# Side-chain replacements in an antibody against an acyltransferase

A protein surface built mostly from loops poses a mixed chemical problem. Exposed hydrophobic side chains offer places to pack, but they lie among backbone and side-chain polar groups that are costly to strip of water. An antibody Fv faced such a surface on acyl-[acyl-carrier-protein]--UDP-N-acetylglucosamine O-acyltransferase. All structures and binding outcomes described here were computer predictions, not measurements.

Target sequence: MGNDNWIMAYVHIAHDCQVGNNTIFANNTTLGGHVEVGDNVIFGGFSGAHQFCKIGAHSFLGMYSGVARDLPPYVIVMGQPAEPRGINPLGFKKKRFLKGSNKEH

Starting antibody: VH: EVQLVESGGGLIQPGGSLRLSCSASEFTFSDYFMTWVRQAPGKGLEWVSIIVDKRTTIYADSVKGRFSISRDDSRNTLYLQMNSLRAEDTAVYYCARMGYAFPDDGISFFLDIWGQGTMVTVSS VL: QSALTQPPSASGSPGQSVTISCTGTRSDIGALIGASWYQQHPGKAPKLIISENSKRPSGVPARFSGSKSGNRASLTVSGLQTEDEADYYCSSLDVNTFETVFGTGTKVTVL

Computed backbone of the complex, before any changes:
């Protein structure tokens, strides 16, 4: 667990997770085992990630979002399973989504 | 110019129904979250609902179960179906486009484009 | 219901500065959810004047500035002009519910 993280009520972070810096886990967030969370990731209420997922930095998981695949950095995801719904407007100019071997956005 | 235009407001009796429309132009409508915000006469802004996509909608407690937000991306149109209307629903209804950004730390959501509003009056 | 608290009014003479506070909670502004500010003249739609705590959209005069510290955001209007007389609302979003939250609104009067 890195620095400056905020873990709200009823959060479950399973074994062997790696969590970066400056993250927020809102109420009832759940991570499976071996999840990697980048810096500045925000988990909305009742969101979560399946085991072994890698959550790219600066991503926002909306309320009730369940992520079953790796997320690229700088995305907003909503739904279950979560789907990308936008890109960082600051990065409209030139942050690209990286399609991982198991990602769609 | 990027534009939102609301329509469908009017006078209705309590218990009645009304459907508002918001027509969008000059931007890729399907890329944006869309929001309804209302303002009762002489009062502040009150968030009503947001639609992320056709399956992901969130409502203020004051309208849950009575209002339904929807969108038709092929027609660039946002809708608000208002049922079981009450006097306290009397307001100007604005549609608004939600943008977002990632400042140095955290995230920001903001309503960067607003329509001019449509008036709904619920009166017996 | 609104969760962000603003003073009901503020006033200043032309050329002076007015600062409006906006106090949120740990689940919105305090949870690193940025603040935005809207100006509304009577009979008009709100207009975004500050996003991302401090960023001015194109066309917004430089005399409008915003800041955030902890769960409090501030809007400052420097060099106050008569056209700045309007209602001002802050806004943020609750990270638990994804609900947009507006401030209670501040009426700015130019004396």
């Amino acid at each position: 667990m890195g620095n400056d993280n905020w873990i709200m009520a009823y959060v479950h972070i399973a074994h062997d997770c790696q969590v970066g810096n400056n993250t927020i886990f809102a109420n009832n967030t759940t991570l499976g085992g071996h999840v990697e969370v980048g810096d500045n990731v925000i988990f909305g209420g009742f969101s979560g990630a399946h085991q072994f997922c890698k959550i790219g930095a600066h991503s926002f998981l909306g309320m009730y979002s369940g992520v079953a695949r790796d997320l690229p950095p700088y995305v907003i995801v909503m739904g279950q399973p979560a789907e990308p719904r936008g890109i960082n407007p600051l990065g409209f100019k030139k942050k690209r989504f990286l399609k991982g071997s198991n990602k769609e956005h | 110019e990027v534009q939102l235009v609301e329509s469908g407001g009017g006078l209705i009796q309590p218990g009645g129904s009304l459907r508002l429309s918001c027509s969008a132009s000059e931007f890729t409508f399907s890329d944006y979250f869309m929001t309804w915000v209302r303002q009762a006469p002489g009062k502040g802004l009150e968030w009503v609902s947001i639609i992320v996509d056709k399956r992901t909608t969130i409502y203020a407690d004051s309208v849950k179960g009575r209002f339904s937000i929807s969108r038709d991306d092929s027609r660039n149109t946002l809708y608000l179906q208002m049922n079981s209307l009450r006097a306290e629903d009397t307001a100007v209804y604005y549609c608004a486009r939600m943008g977002y950004a990632f400042p140095d730390d955290g995230i920001s959501f903001f309503l960067d484009i607003w329509g001019q509003g449509t008036m709904v009056t619920v009166s017996s | 219901q609104s969760a962000l608290t603003q003073p009901p009014s503020a006033s200043g003479s032309p050329g002076q500065s007015v600062t409006i506070s906006c106090t949120g909670t740990r689940s919105d502004i305090g949870a690193l959810i940025g603040a935005s500010w809207y100006q509304q003249h009577p009979g008009k739609a709100p207009k975004l004047i500050i996003s991302e705590n401090s960023k001015r959209p194109s066309g917004v005069p430089a005399r409008f500035s915003g800041s955030k510290s902890g769960n409090r955001a501030s809007l400052t209007v420097s060099g106050l002009q008569t056209e700045d007389e309007a209602d001002y609302y802050c806004s943020s979003l609750d990270v638990n519910t994804f609900e947009t939250v507006f401030g209670t609104g501040t009426k700015v009067t130019v004396l």

Residues are numbered sequentially along each chain, not by an antibody convention. Each candidate was made from, and compared with, the best design up to that point, called the parent sequence.

## Heavy-chain Y100->H

Predicted binding was essentially unchanged by heavy-chain Y100->H in CDR-H3. Tyrosine had rested against target I76. In a shifted pose, histidine kept that contact, reached target G86 and I87, and hydrogen-bonded to the I87 backbone. A new hydrogen bond may only repay the cost of displacing water, which could explain the lack of benefit. The parent sequence was retained.

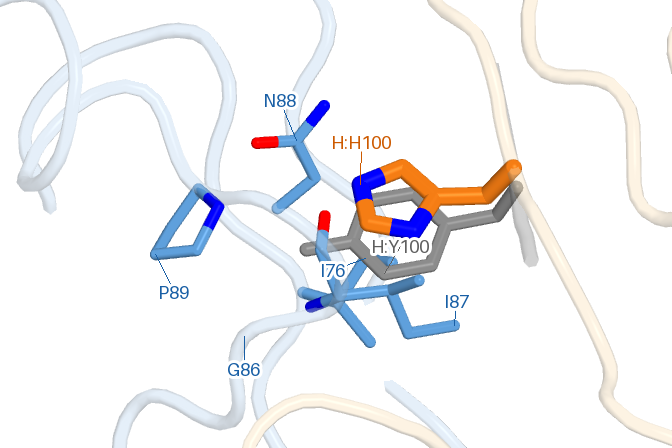
Heavy-chain Y100->H, with the old side chain in gray, the new one in orange, and target residues including I76, G86 and I87 in blue. Dashes in these pictures mark polar contacts in a single prediction; the text counts only contacts that most of the models share.

## Heavy-chain T56->I

The calculation favored heavy-chain T56->I in CDR-H2. Both residues lay against target M78, but isoleucine offers hydrocarbon in place of a hydroxyl, plausibly a better match for methionine. The pose also moved: heavy-chain Y32 and F33 met target I87 and G86, respectively, while light-chain V95 left target M8. The gain therefore may not have been purely local. This candidate became the parent sequence.

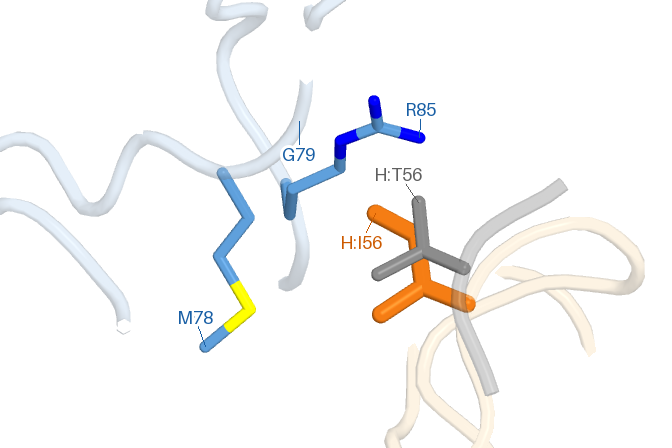
Heavy-chain T56->I beside target M78, G79 and R85.

## Heavy-chain G99->L + light-chain N96->Q

Together, heavy-chain G99->L + light-chain N96->Q were predicted to boost binding. Neither glycine nor leucine at the CDR-H3 position made lasting contact with the target. In CDR-L3, asparagine had touched target N27 and hydrogen-bonded to its backbone. Glutamine, one carbon longer, kept these interactions, bonded to the N27 side chain and fitted against target A26 and G45. Its backbone also bonded to that of G45, while light-chain V95 lost its own bond there.

Glutamine's reach may have helped, or leucine may have shaped its loop; the pair could not separate these effects. Both were carried forward.

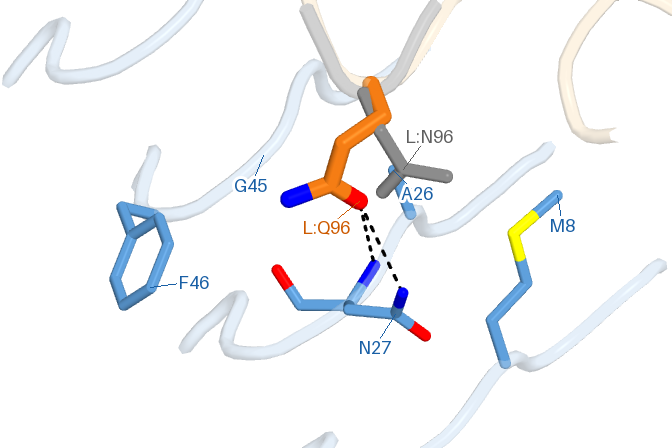
Light-chain N96->Q near target A26, N27 and G45.

## Light-chain I33->L + Q96->G

Light-chain I33->L + Q96->G was predicted to be tolerated, with no clear gain. In CDR-L1, isoleucine had contacted target I24, whereas leucine only grazed target I42 and F60. Glycine gave up glutamine's side-chain interactions but preserved the backbone hydrogen bond to target G45. Unless leucine compensated, the glutamine side chain mattered less than its contacts suggested. Neither replacement was kept.

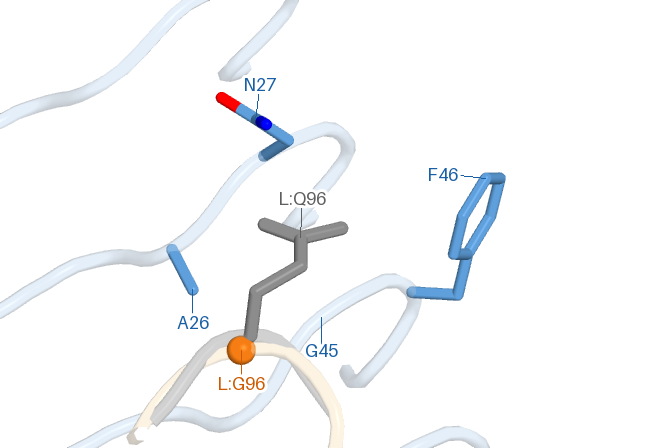
Light-chain Q96->G with target A26, N27, G45 and F46.

## Heavy-chain D53->Y + light-chain V95->S

Predicted binding was sharply reduced by heavy-chain D53->Y + light-chain V95->S. In the parent sequence, the CDR-H2 aspartate formed a salt bridge with target R85, and the CDR-L3 valine sat against target I42. The candidate could not be placed reliably on the target, so its contacts were unknown. Removing a charge pair and making a hydrophobic contact polar were both plausible costs. The pair was discarded.

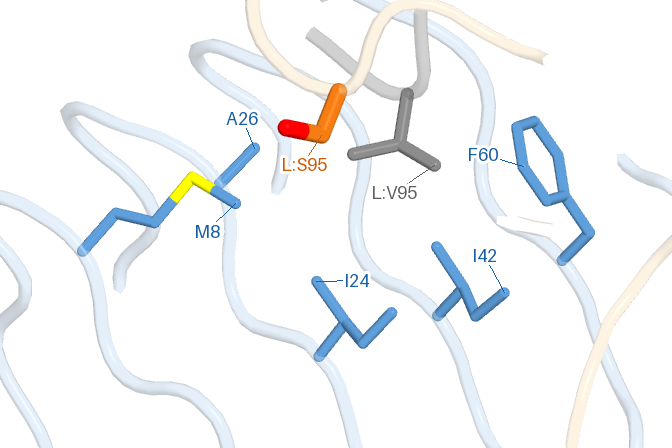
Light-chain V95->S, overlaid on the earlier design's pose, near target I24, I42 and F60.

## Heavy-chain F33->L

Heavy-chain F33->L in CDR-H1 was disfavored by the calculation. Phenylalanine had spanned target I76, R85 and G86, but leucine reached only R85. Heavy-chain I107 also lost target I76, and new contacts with target V75 and N40 did not make up the difference. The broad ring probably covered this surface better than a branched chain could, and phenylalanine stayed.

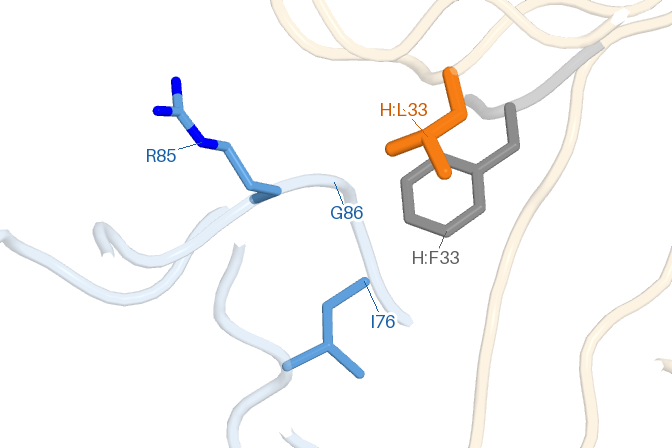
Heavy-chain F33->L beside target I76, R85 and G86.

## Heavy-chain Y100->K

With heavy-chain Y100->K, predicted binding improved. Tyrosine in this parent sequence contacted target I76, I87 and P89 and hydrogen-bonded to the N88 backbone. Lysine lay against just I76 and N88, while heavy-chain I107 moved from target I76 to I42, H58 and S59.

No salt bridge appeared, so the contacts gave no simple charge explanation. A flexible chain with a water-loving tip may have let CDR-H3 settle more favorably. Lysine entered the parent sequence.

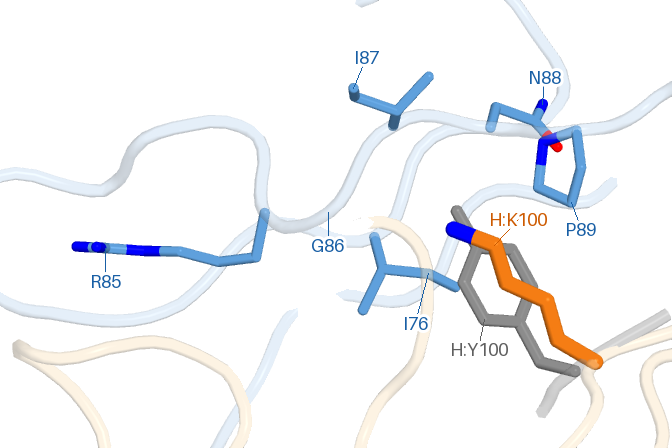
Heavy-chain Y100->K among target I76, I87, N88 and P89.

## Heavy-chain I56->L + light-chain A31->Y

The combination heavy-chain I56->L + light-chain A31->Y was predicted to diminish binding. Leucine kept isoleucine's contacts with target M78 and R85 and added G79. In CDR-L1, tyrosine leaned on target W6, which alanine had only brushed. These added contacts did not explain the loss, and neither replacement could be blamed alone. Both were dropped.

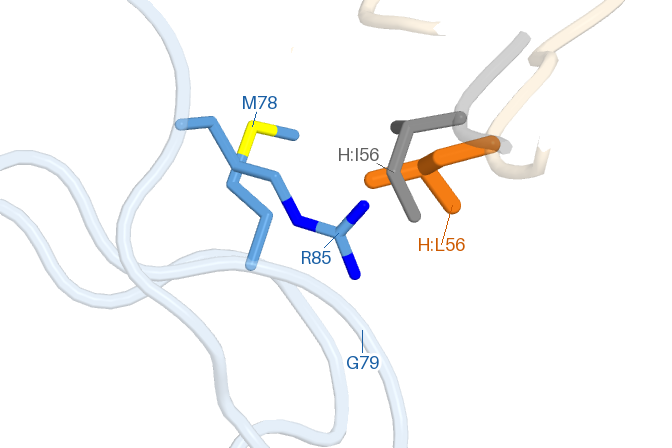
Heavy-chain I56->L next to target M78, G79 and R85.

## Heavy-chain K100->N + light-chain F98->Y

The calculation strongly disfavored heavy-chain K100->N + light-chain F98->Y. Asparagine held on to target I76 and traded the N88 contact for hydrogen bonds to the I87 backbone. In CDR-L3, phenylalanine had contacted target F60 and M78. Tyrosine kept F60, left M78 for G44, G62 and M63, and bonded to the target L61 backbone.

The pose shifted, breaking heavy-chain contacts with target R85, H58 and I42. The new polar groups may have been satisfied at the expense of the wider fit. The parent sequence stood.

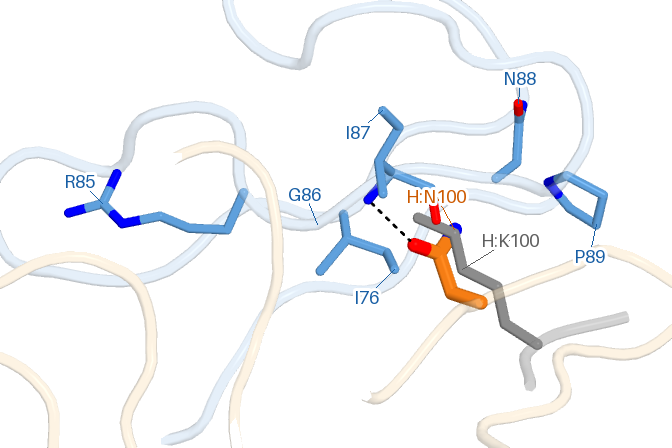
Heavy-chain K100->N near target I76, I87 and N88.

## Heavy-chain K100->I

On its own, heavy-chain K100->I was predicted to be highly damaging. Isoleucine retained target I76 but not N88. Further along the loop, heavy-chain G106 lost its backbone hydrogen bond to target H58, and heavy-chain I107 parted from target I42 and H58. New packing by light-chain L32 did not compensate. Branching close to the backbone may have disturbed the loop's shape, and lysine remained.

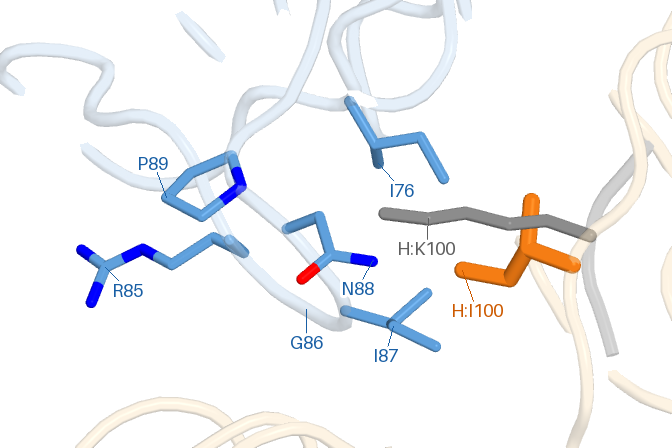
Heavy-chain K100->I with target I76 and the stretch from R85 to P89.

## Light-chain T97->E + F98->L

Predicted binding was greatly reduced with light-chain T97->E + F98->L. Glutamate still touched target M63, and leucine still met target F60 and M78, although heavy-chain contacts with target R85, H58 and S59 were lost. The same neighbors need not mean the same fit: a charge beside methionine, the loss of an aromatic ring, or both could have been costly. Neither replacement was adopted.

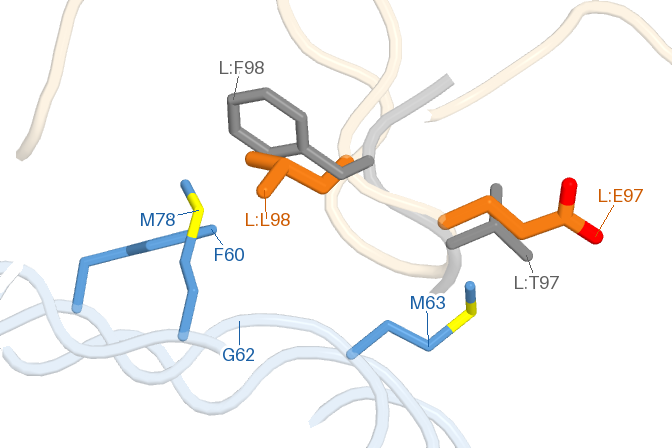
Light-chain T97->E + F98->L beside target F60, G62, M63 and M78.

## Light-chain Q96->D

Light-chain Q96->D was heavily disfavored by the calculation. Aspartate preserved glutamine's hydrogen-bond partners and added a bond to the target G45 backbone, though it no longer packed there. Because glycine had been tolerated in an earlier pair, losing glutamine seemed an insufficient explanation. More likely, partly burying a negative charge cost more than the hydrogen bonds returned. Glutamine was retained.

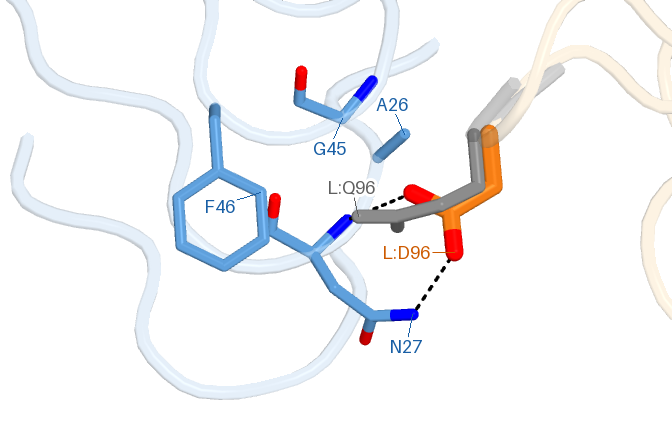
Light-chain Q96->D among target A26, N27, G45 and F46.

## Heavy-chain K100->S + P103->Q

The CDR-H3 pair heavy-chain K100->S + P103->Q was predicted to diminish binding. Serine only skimmed target I76 and lacked lysine's contact with N88. Glutamine's backbone bonded to target H58, which proline had scarcely reached, but heavy-chain F102 and G106 lost their interactions with that histidine. Either shortening lysine or removing proline's rigidity could have unsettled the loop. The candidate was set aside.

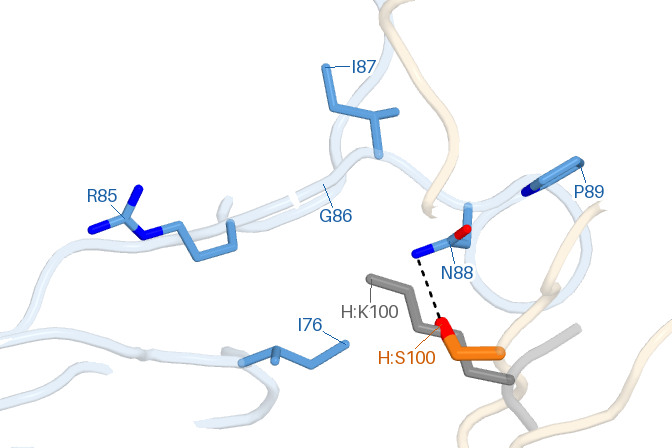
Heavy-chain K100->S near target I76, I87 and N88.

## Heavy-chain D104->T + light-chain V95->I

Heavy-chain D104->T + light-chain V95->I was predicted to be severely damaging. In CDR-H3, threonine lost the backbone hydrogen bond that aspartate had made to target N40. Isoleucine extended valine's contact with target I42 to M8, I24, A26 and F60, and gained a backbone bond to target G45. However, heavy-chain I107 lost target H58 and S59, and light-chain Q96 lost target A26. The extra bulk may have displaced neighbors, or the lost bond may have dominated. Neither replacement was kept.

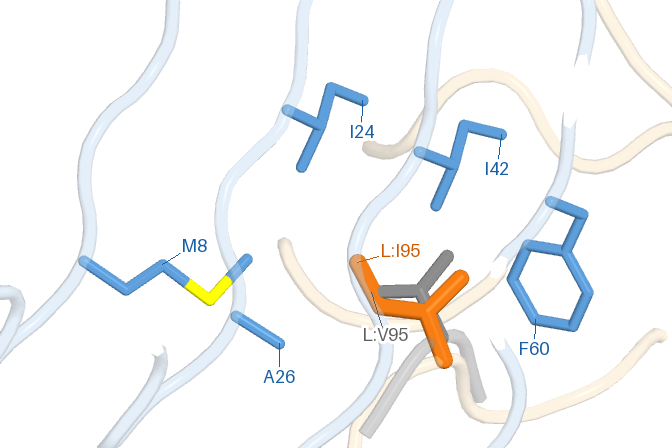
Light-chain V95->I with target M8, I24, A26, I42 and F60.

## Light-chain I29->R + E52->W

Light-chain I29->R + E52->W was predicted to be advantageous. Arginine in CDR-L1, like isoleucine, only grazed target M8, and neither residue at the CDR-L2 position held a stable target contact. Elsewhere, heavy-chain K100 gained a hydrogen bond to the target I87 backbone, while light-chain Q96 lost its bond to the target N27 side chain. Direct contacts did not explain the gain, although altered loop support or net charge might have contributed. Both replacements joined the parent sequence.

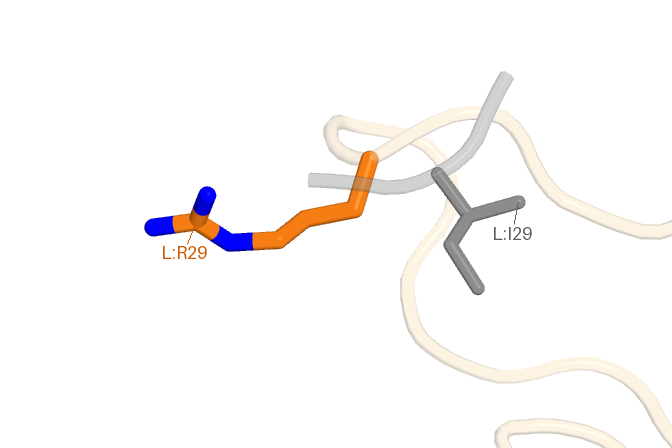
Light-chain I29->R, with no target residue near enough to be drawn.

## Heavy-chain D31->N

Heavy-chain D31->N in CDR-H1 left predicted binding about the same. The similarly sized side chains both rested on target I87, suggesting that this contact did not need a charge. A salt bridge between heavy-chain R55 and target E83 disappeared without an evident net penalty. The parent sequence kept aspartate.

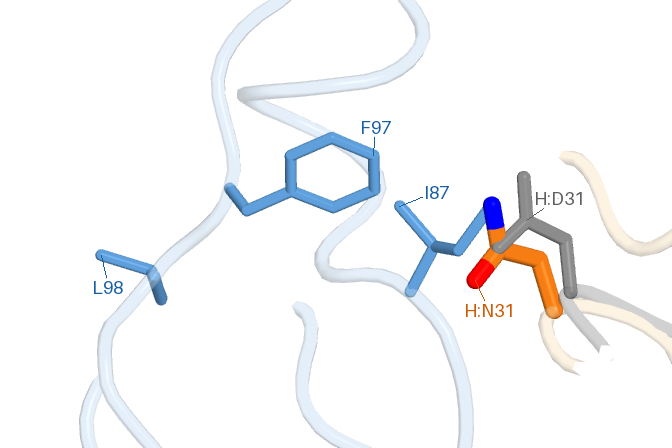
Heavy-chain D31->N with target I87, F97 and L98.

## The resulting antibody

The best design combined heavy-chain T56->I + G99->L + Y100->K with light-chain I29->R + E52->W + N96->Q. Its predicted binding was greatly improved over the start, and its interface was modelled with confidence.

Final antibody: VH: EVQLVESGGGLIQPGGSLRLSCSASEFTFSDYFMTWVRQAPGKGLEWVSIIVDKRITIYADSVKGRFSISRDDSRNTLYLQMNSLRAEDTAVYYCARMLKAFPDDGISFFLDIWGQGTMVTVSS VL: QSALTQPPSASGSPGQSVTISCTGTRSDRGALIGASWYQQHPGKAPKLIISWNSKRPSGVPARFSGSKSGNRASLTVSGLQTEDEADYYCSSLDVQTFETVFGTGTKVTVL

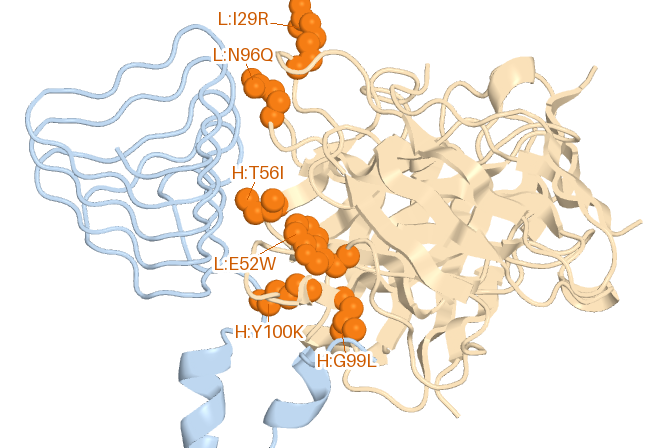
The whole final complex, with the target in pale blue, the antibody in pale orange and side chains that differ from the start as orange spheres.

## What this target wants from a binder

The predictions favored hydrophobic coverage of target I42, F60, I76 and M78, supplied by heavy-chain I56, I107 and F109 and light-chain V95 and F98. Around that core, heavy-chain D53 paired with target R85, and antibody backbone groups bonded to target N40, G45 and H58. Single replacements gave the clearest preferences, all favoring a particular heavy-chain side chain: isoleucine over threonine at 56, an aromatic ring over leucine at 33, and long, flexible lysine over tyrosine or isoleucine at 100. Light-chain 96 appeared to suit a neutral residue. Heavy-chain L99 and light-chain R29 and W52 were favored only within pairs and made little or no target contact.

The predictions argued most directly against aspartate at light-chain 96 and isoleucine at heavy-chain 100. They also suggested conserving heavy-chain D53 and D104 and light-chain V95 and F98, though that evidence came from paired replacements. Overall, they favored preserving the fit of CDR-H3 near target H58 over adding local contacts at its expense.